Client: The site features a glutamine on a target loop, with an amide that can both give and accept hydrogen bonds. The target is the Hemo-degrading protein from Selenomonadales, possibly just one domain of it: MDNITLALAKKIADYAEATVAGEYGRKPFSVAVCDKDGFLVLFHKLDGAKLLTISLTPNKAYTAARMGVSTADFLRRLQQENLNIAYFADDKFVAMPGGVPVYNDKQQVIGAVGIGGLKEDGEVAAKVAAAVVHL

The binder is a nanobody, numbered sequentially along its chain, and it starts as: QVQLQESGGGLVQAGGSLRLSCAASGRIFSINSIGWFRQAPGTEREFVAAIIWSAERTYYADSVKGRFTISIDKAKNTVYLQMNSLKPEDTAVYYCAARVAGSSSNDYDYWGQGTQVTVSS

Folding the sequences together gives this model.
């Protein structure tokens, strides 16, 4: 697979919802899945998820796909190198943890997942992205 | 711009275990993935395992699946290869290598100097 399909994106979203319900207390949140170029494939806003997550969560997935790194690692880079995110010249870039790239069997990015609305956004996104190989 | 240093090689009996370390320095944020490769005398260098730095997705050669585990400690910028149930055919020089952003190819551009692993029967 060289690009995320809607069928896979649905499985990713279902897994994220099950993971949060089982391990993180059934908190409301949003999940986004984008393709390798950062175009949105799927977005689920669970009932009660905050308005902020509508833009932020897709932008986490977008940033992760475009940069090829998690948004948590992007934040760490900005801080350690004293960079402003605006220097990257893309208004959709965000450095809030919760975006993680998804890879195929050939170490190629096929898309990304974004999680928004949880303190554990980064941890959940990483766990979901790691599980994709089993879906 | 990326420097890699292996450690942890040595002599071990068949069925034993070793843990290799690959310490990375320099432009750490340019690293896409770290791979382990091995080469025995008279053979081509072969892929063993890899880990995507940021996503921590892992990859294994069929010959080592279930016996070897690759992991990363991002706080220490170090990748580990835990090698269990070692066999004489695992005897080789083990190299870690980095694939970085902005490379003109998908090849690994930076290599360590290697660490010898010898598994006696």
């Amino acid at each position: 697979m060289d690009n995320i399909t809607l069928a896979l994106a649905k499985k990713i979203a279902d897994y994220a919802e099950a993971t949060v319900a089982g391990e993180y207390g059934r908190k409301p949140f949003s999940v986004a899945v984008c393709d390798k170029d950062g175009f949105l494939v799927l977005f689920h806003k669970l009932d009660g998820a905050k308005l902020l997550t509508i833009s932020l969560t897709p932008n986490k997935a977008y940033t992760a796909a475009r940069m090829g790194v998690s948004t948590a690692d992007f934040l760490r880079r900005l801080q350690q190198e004293n960079l402003n995110i605006a220097y990257f010249a893309d208004d959709k870039f965000v450095a809030m943890p919760g975006g993680v790239p998804v890879y195929n069997d050939k170490q190629q990015v096929i898309g990304a997942v974004g999680i928004g609305g949880l303190k554990e956004d980064g941890e959940v996104a990483a766990k979901v992205a790691a599980a994709v190989v089993h879906l | 711009q990326v420097q890699l240093q292996e450690s942890g090689g040595g002599l071990v009996q068949a069925g034993g275990s070793l843990r290799l370390s690959c310490a990375a320095s320099g432009r750490i944020f340019s690293i896409n993935s770290i791979g382990w490769f091995r080469q025995a005398p008279g053979t081509e260098r072969e892929f063993v395992a890899a880990i995507i730095w940021s996503a921590e997705r892992t990859y294994y050669a069929d010959s080592v699946k279930g016996r070897f585990t690759i992991s990363i400690d991002k706080a220490k910028n170090t990748v580990y290869l835990q090698m269990n149930s070692l066999k004489p055919e695992d005897t080789a020089v083990y190299y870690c290598a980095a694939r970085v952003a902005g490379s003109s190819s998908n090849d690994y551009d930076y290599w360590g100097q290697g660490t010898q692993v010898t598994v006696s029967s």

Consultant: Every structure and binding effect we discuss is computed, not measured. That glutamine is target Q107, which hydrogen-bonds to binder S33, R99 and Y108. The binder's CDR2 loop lies along target Y103 to D105 and also reaches S70 and D73. In CDR1, binder F29 rests against a target helix bearing R76, R77 and Q80.

Client: True or false: F29L+R57N+Y59D would cost the starting design some binding.

Consultant: True, the predicted loss is large. No reliable pose emerges, so the new contacts are unknown. Binder F29 gives up its ring, R57 its salt bridge to target D105, and Y59 becomes an acid where it lay against that same aspartate. Charge repulsion may contribute.

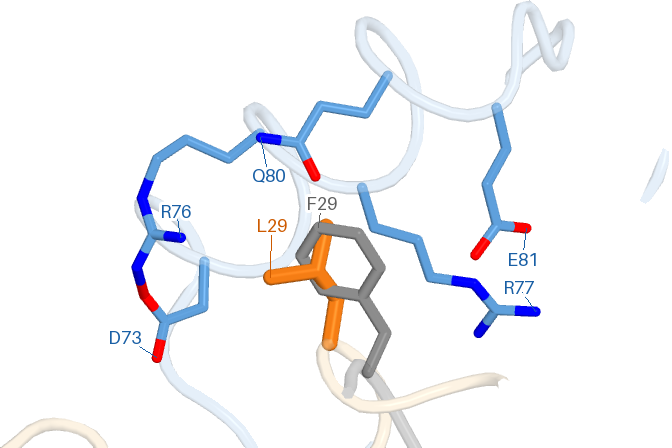
F29L beside target R76, R77 and Q80, with the old side chain gray, the new one orange and target residues blue. Dashes in these pictures mark polar contacts in a single prediction; a bond that most other predictions lack is treated as absent in the text.

Client: Gain, loss or no change from F29Y+R57N+R99K?

Consultant: Essentially no predicted change, although the pose shifts. Binder Y29 hydrogen-bonds to target E81, and binder R27 forms a salt bridge there. N57 trades the D105 salt bridge for a bond to the target's A130 backbone, while K99 only grazes Q107. Gains and losses seem to cancel, and the start remains the working design.

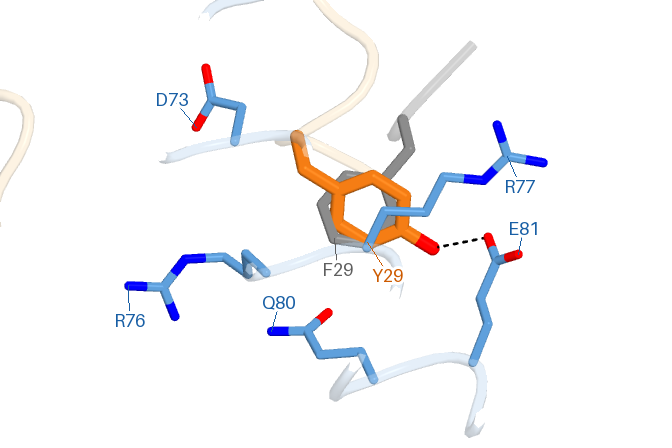
F29Y with target D73, R76, R77, Q80 and E81.

Client: Would you expect S54D+A55V+R99K to bind less well than the working design?

Consultant: Yes, weaker binding is predicted. In CDR2, V55 finds extra nonpolar contact with target V100, A129 and A130. But D54 puts a negative charge beside target D73, where serine made a hydrogen bond, and K99 loses arginine's bond to Q107. Either could outweigh the added contact.

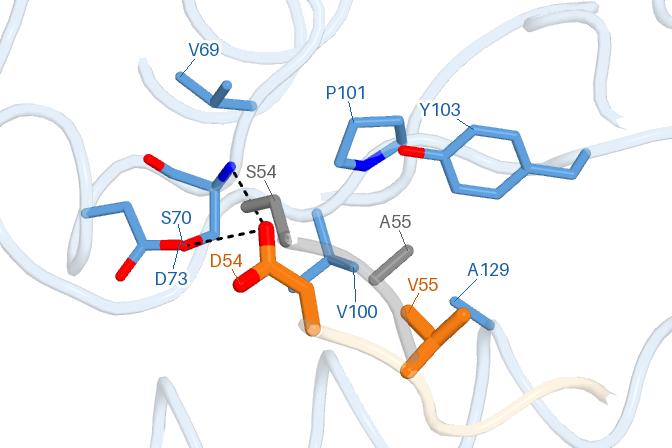
S54D and A55V near target S70, D73, V100, Y103 and A129.

Client: Is F29Y+Y59Q an improvement or a regression?

Consultant: A large predicted regression, with no dependable pose. Binder Y59 lay across target D105 and Q107 and bonded to the N104 backbone. Losing that ring may matter in this design, though position 29 changes too.

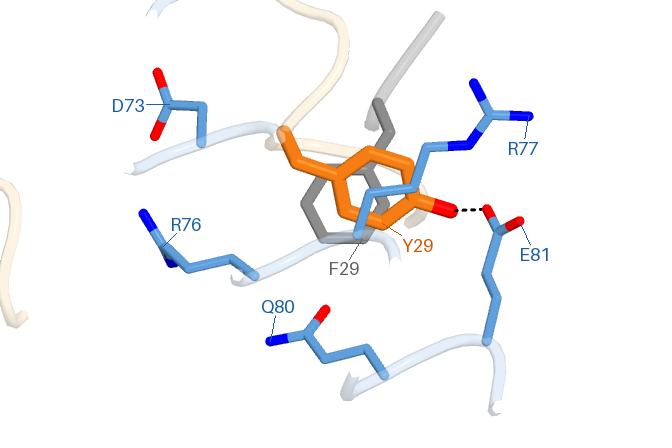
F29Y alongside target R76, R77, Q80 and E81.

Client: Is it true that F29Y+G102L would leave binding unaffected?

Consultant: No, computed binding drops. Binder Y29 hydrogen-bonds to target R76, and L102 in CDR3 reaches target M67, where glycine had no steady contact. However, binder S54 loses a bond to target S70, and framework K74 loses its salt bridge to target D73. Those losses may be the cost.

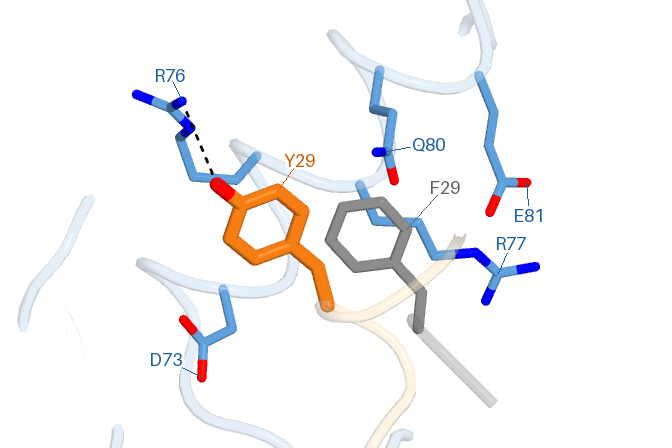
F29Y against target D73, R76, R77 and Q80.

Client: True or false: F29Y+N32V+R57N would cost some binding.

Consultant: False, it is predicted to gain. The pose shifts, with binder Y29 hydrogen-bonded and R27 salt-bridged to target E81. N57 bonds to the target's A130 backbone, and A55 settles against A129 and A130, while S54 lets go of V69 and S70. In CDR1, V32 meets the ring of target Y103, a good nonpolar partner that asparagine never steadily engaged. Compared with the neutral F29Y+R57N+R99K, this variant adds valine and retains R99, so either could explain the advantage. It becomes the working design.

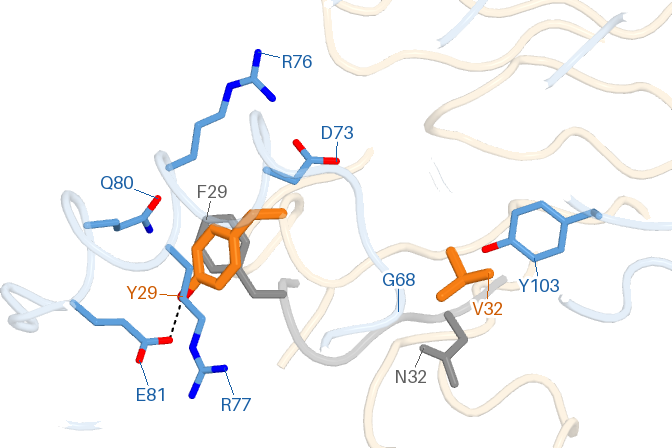
F29Y and N32V with target R76, R77, E81 and Y103.

Client: Gain, loss or no change from S30A+Y59N?

Consultant: A predicted loss. Binder position 30 only brushes target V69 either way. N59 bonds to the target's D105 backbone but gives up tyrosine's broader contact with that loop. Binder N57 and Y108 also lose their bonds to target A130 and Q107, suggesting a wider loosening.

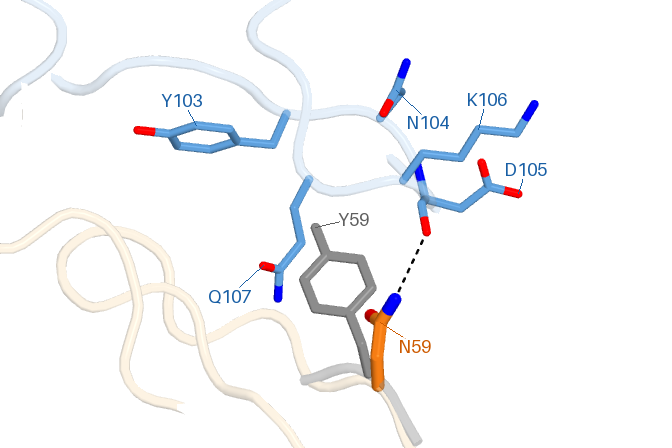
Y59N beside target N104, D105 and Q107.

Client: Would you expect Y29F+I52L+N57K to bind less well?

Consultant: Yes, much weaker binding is expected, and the pose is unresolved. Phenylalanine lacks the hydroxyl that bonded to target E81, leucine reshapes the CDR2 contact with Y103, and lysine replaces a compact amide against A130. Any of these could be responsible.

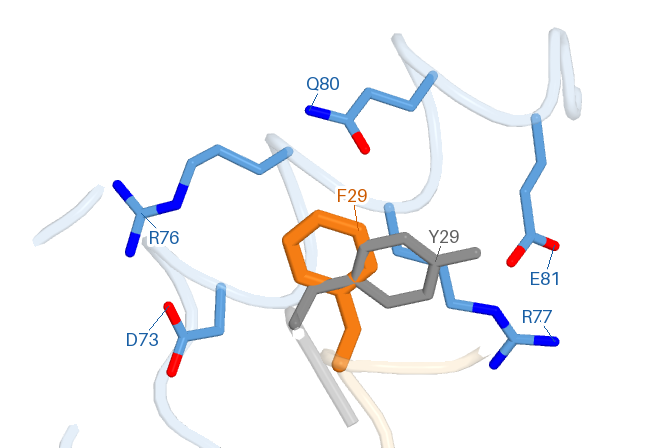
Y29F near target R76, R77, Q80 and E81.

Client: Is A55T+G102L an improvement or a regression?

Consultant: A predicted improvement, and both mutations join the working design. Binder T55 keeps alanine's contact with target A129 and A130 and also reaches Y103. L102 lies against target M67, a natural partner for a greasy side chain. Fuller packing is the likely reason, but G102L also appeared in a variant predicted to lose binding, so I can't credit it alone.

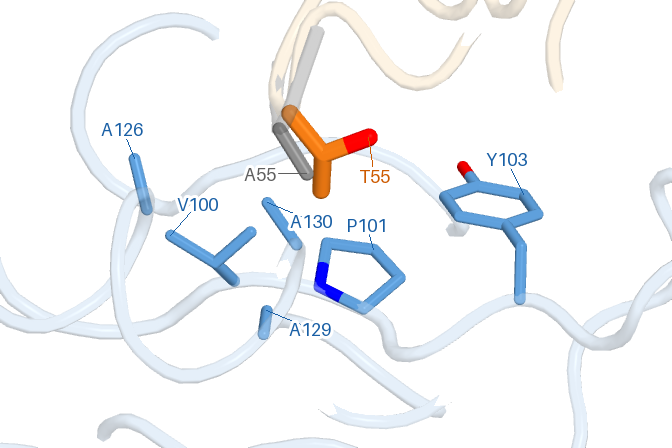
A55T among target Y103, A129 and A130.

Client: Is it true that S33D+A50S+I52F would leave binding unaffected?

Consultant: No, predicted binding falls sharply, leaving no credible pose. All these binder positions border target Q107: S33 hydrogen-bonds to it, A50 skims it, and I52 rests on both it and Y103. A new charge and a bulky ring may be too much for that space.

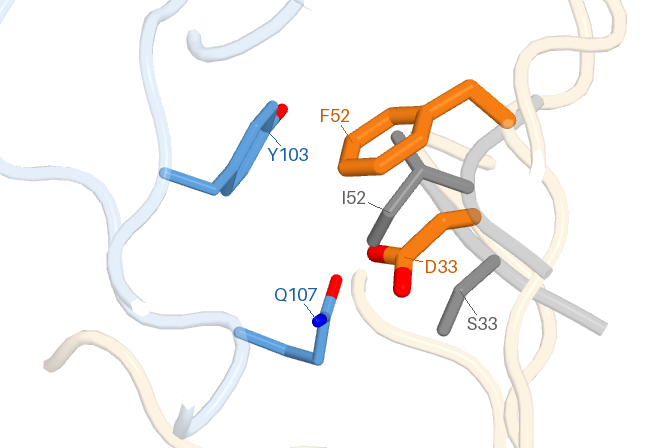
I52F and S33D beside target Y103 and Q107.

Client: True or false: Y29F+A50R+R99D would cost some binding.

Consultant: True, a great deal in the prediction, and the binder has no convincing placement. R99 bonded to both the side chain and backbone of target Q107, and a short acid is a poor substitute for that long donor. Arginine at 50 may crowd the same spot, and F29 cannot hydrogen-bond to target E81 through its side chain.

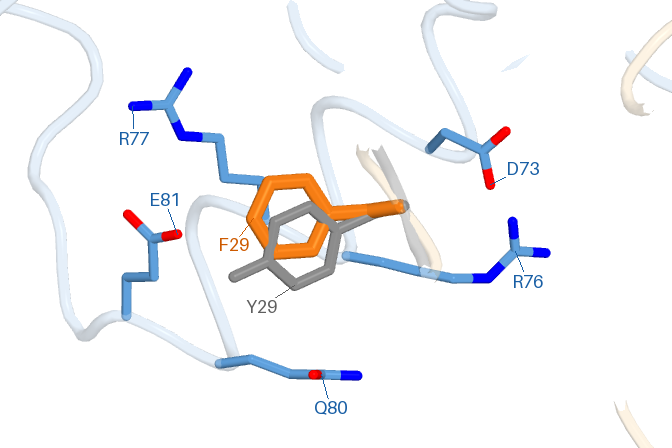
Y29F, laid onto the earlier design's pose, with target R76, R77 and E81.

Client: Gain, loss or no change from Y29D+I52Y+R99K?

Consultant: A large predicted loss, without a trustworthy pose. Aspartate removes the binder's ring from a helix carrying acidic D73 and E81 among its arginines. Tyrosine at 52 may crowd target Y103 and Q107, and lysine offers Q107 fewer hydrogen-bond donors than arginine. Their effects can't be separated.

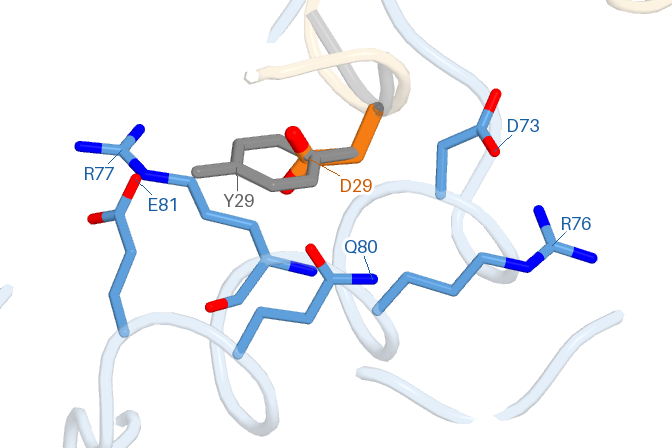
Y29D, laid onto the earlier design's pose, near target D73, R77 and E81.

Client: Would you expect R27E+Y29I+S30I to bind less well?

Consultant: Yes, far weaker binding is predicted, with the pose left uncertain. Binder R27 sat uncomfortably near target R77 but formed a salt bridge with E81, and glutamate reverses both relationships. I29 has neither ring nor hydroxyl, and I30 adds bulk near target V69. Losing the hold on E81 is one plausible cause.

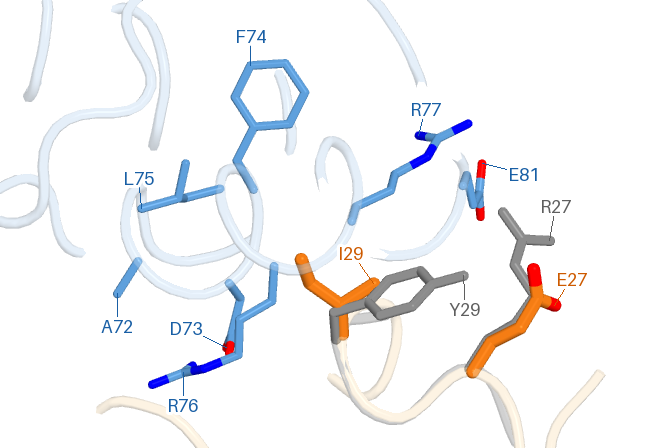
Y29I and R27E, laid onto the earlier design's pose, near target R76, R77 and E81.

Client: Is S30G+V32T+A50I an improvement or a regression?

Consultant: Neither, it is predicted to perform on par, so the working design stays. Binder G30 still grazes target V69, T32 touches Y103 more lightly than valine, and I50 has no steady contact. The salt bridge and hydrogen bond to target E81 disappear, but so does the repulsion between binder R27 and target R77, and the binder's G26 backbone bonds to target Q80. The E81 bonds therefore look replaceable.

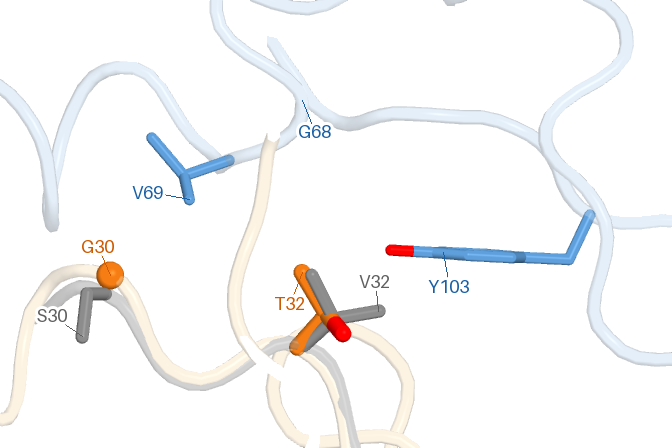
V32T and S30G with target G68, V69 and Y103.

Client: Is it true that N57F+A101M would leave binding unaffected?

Consultant: No, modelled binding drops steeply and no clear pose survives. Binder N57 bonded to the target's A130 backbone, which a phenyl ring cannot do. In CDR3, A101 sat against target G68, where methionine may not fit. Both mutations enlarge residues already touching the target.

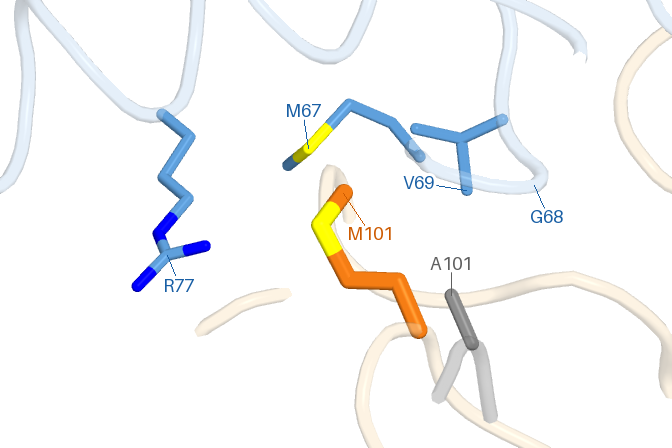
A101M near target M67, G68 and V69.

Client: True or false: Y29F+V32R would cost some binding.

Consultant: True, the predicted cost is large. Binder F29 stays on the helix but loses the E81 hydrogen bond and the R76 contact. R32 merely skims target G68, Y103 and Q107, where valine sat against Y103, and binder R99 loses its bond to the Q107 backbone. Since the E81 bond was lost harmlessly before, I suspect the long, charged R32, though it isn't isolated.

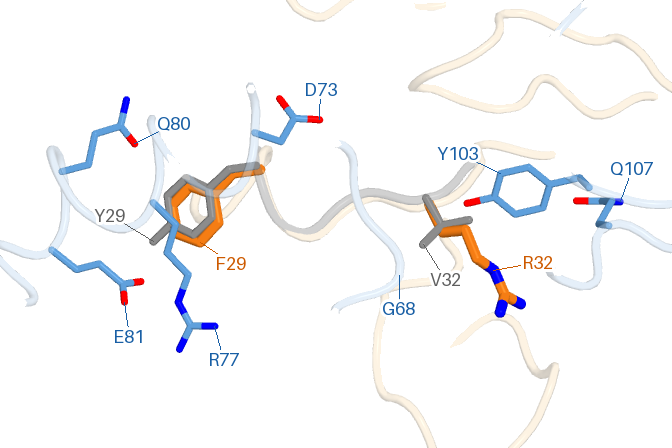
Y29F and V32R with target R77, E81, Y103 and Q107.

Client: Gain, loss or no change from I28T+Y59Q+R99K?

Consultant: A predicted gain, and this becomes the working design. In CDR1, T28 hydrogen-bonds to target R76, where isoleucine had no steady contact. Q59 exchanges tyrosine's contacts for a bond to the target's D105 backbone, and K99 bonds to Q107, though no longer to its backbone. The threonine's new bond is a tempting explanation, but it isn't tested alone. Y59Q and R99K both appeared in variants predicted to lose binding, so their value may depend on the surrounding residues and pose.

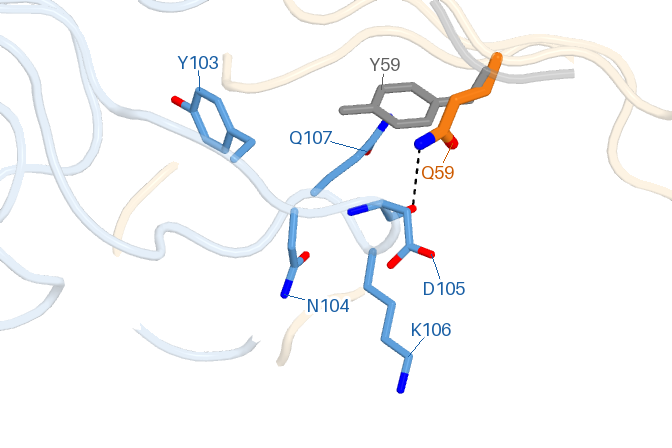
Y59Q beside target N104, D105 and Q107.

Client: Would you expect S33T+Q59G+K99R to bind less well?

Consultant: Yes, much weaker binding is expected, and no pose is reliable. Glycine removes the binder side chain that reached target D105, and threonine adds a methyl right beside Q107. Arginine at 99 worked in earlier designs, so the other mutations are likelier culprits.

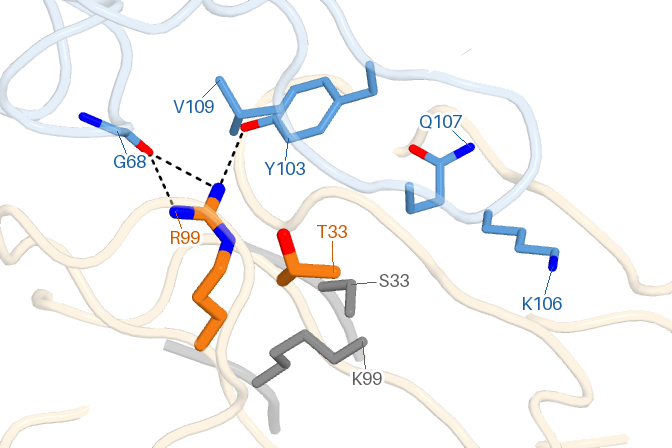
K99R and S33T near target Y103, K106 and Q107.

Client: Which design comes out best overall?

Consultant: The one carrying I28T+F29Y+N32V+A55T+R57N+Y59Q+R99K+G102L. It is predicted to bind far better than the start, with a confidently modelled interface. Its sequence is: QVQLQESGGGLVQAGGSLRLSCAASGRTYSIVSIGWFRQAPGTEREFVAAIIWSTENTQYADSVKGRFTISIDKAKNTVYLQMNSLKPEDTAVYYCAAKVALSSSNDYDYWGQGTQVTVSS

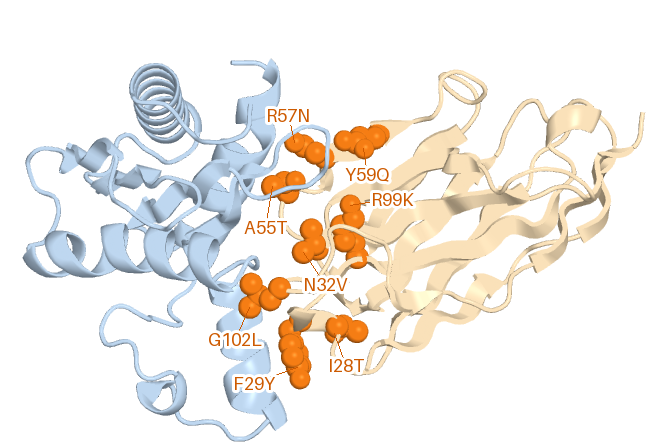
The whole final complex, target pale blue and binder pale orange, with side chains that differ from the start as orange spheres.

Client: So what does this target want from a binder?

Consultant: The predictions favor hydrogen-bonding partners around target Q107: a small serine at binder 33, lysine or arginine at 99, and tyrosine at 108. Nearby, glutamine or tyrosine at 59 can hold the D105 loop, depending on context. On the R76 to E81 helix, they favor tyrosine at binder 29, flanked by threonine at 28 and arginine at 27.

Target Y103, A129 and A130 suit compact, branched side chains, namely valine at binder 32, isoleucine at 52 and threonine at 55, with asparagine at 57 bonding to the backbone. Alanine at binder 101 and leucine at 102 cover target G68 and M67. Positions 30 and 50 seem to contribute little.

The predictions disfavor removing the ring at binder 29, putting acids near target D73, D105 or Q107, and adding bulk at binder 32, 52 or 101. Those warnings are inferences from combined mutations, and whether any of these designs really binds is unknown.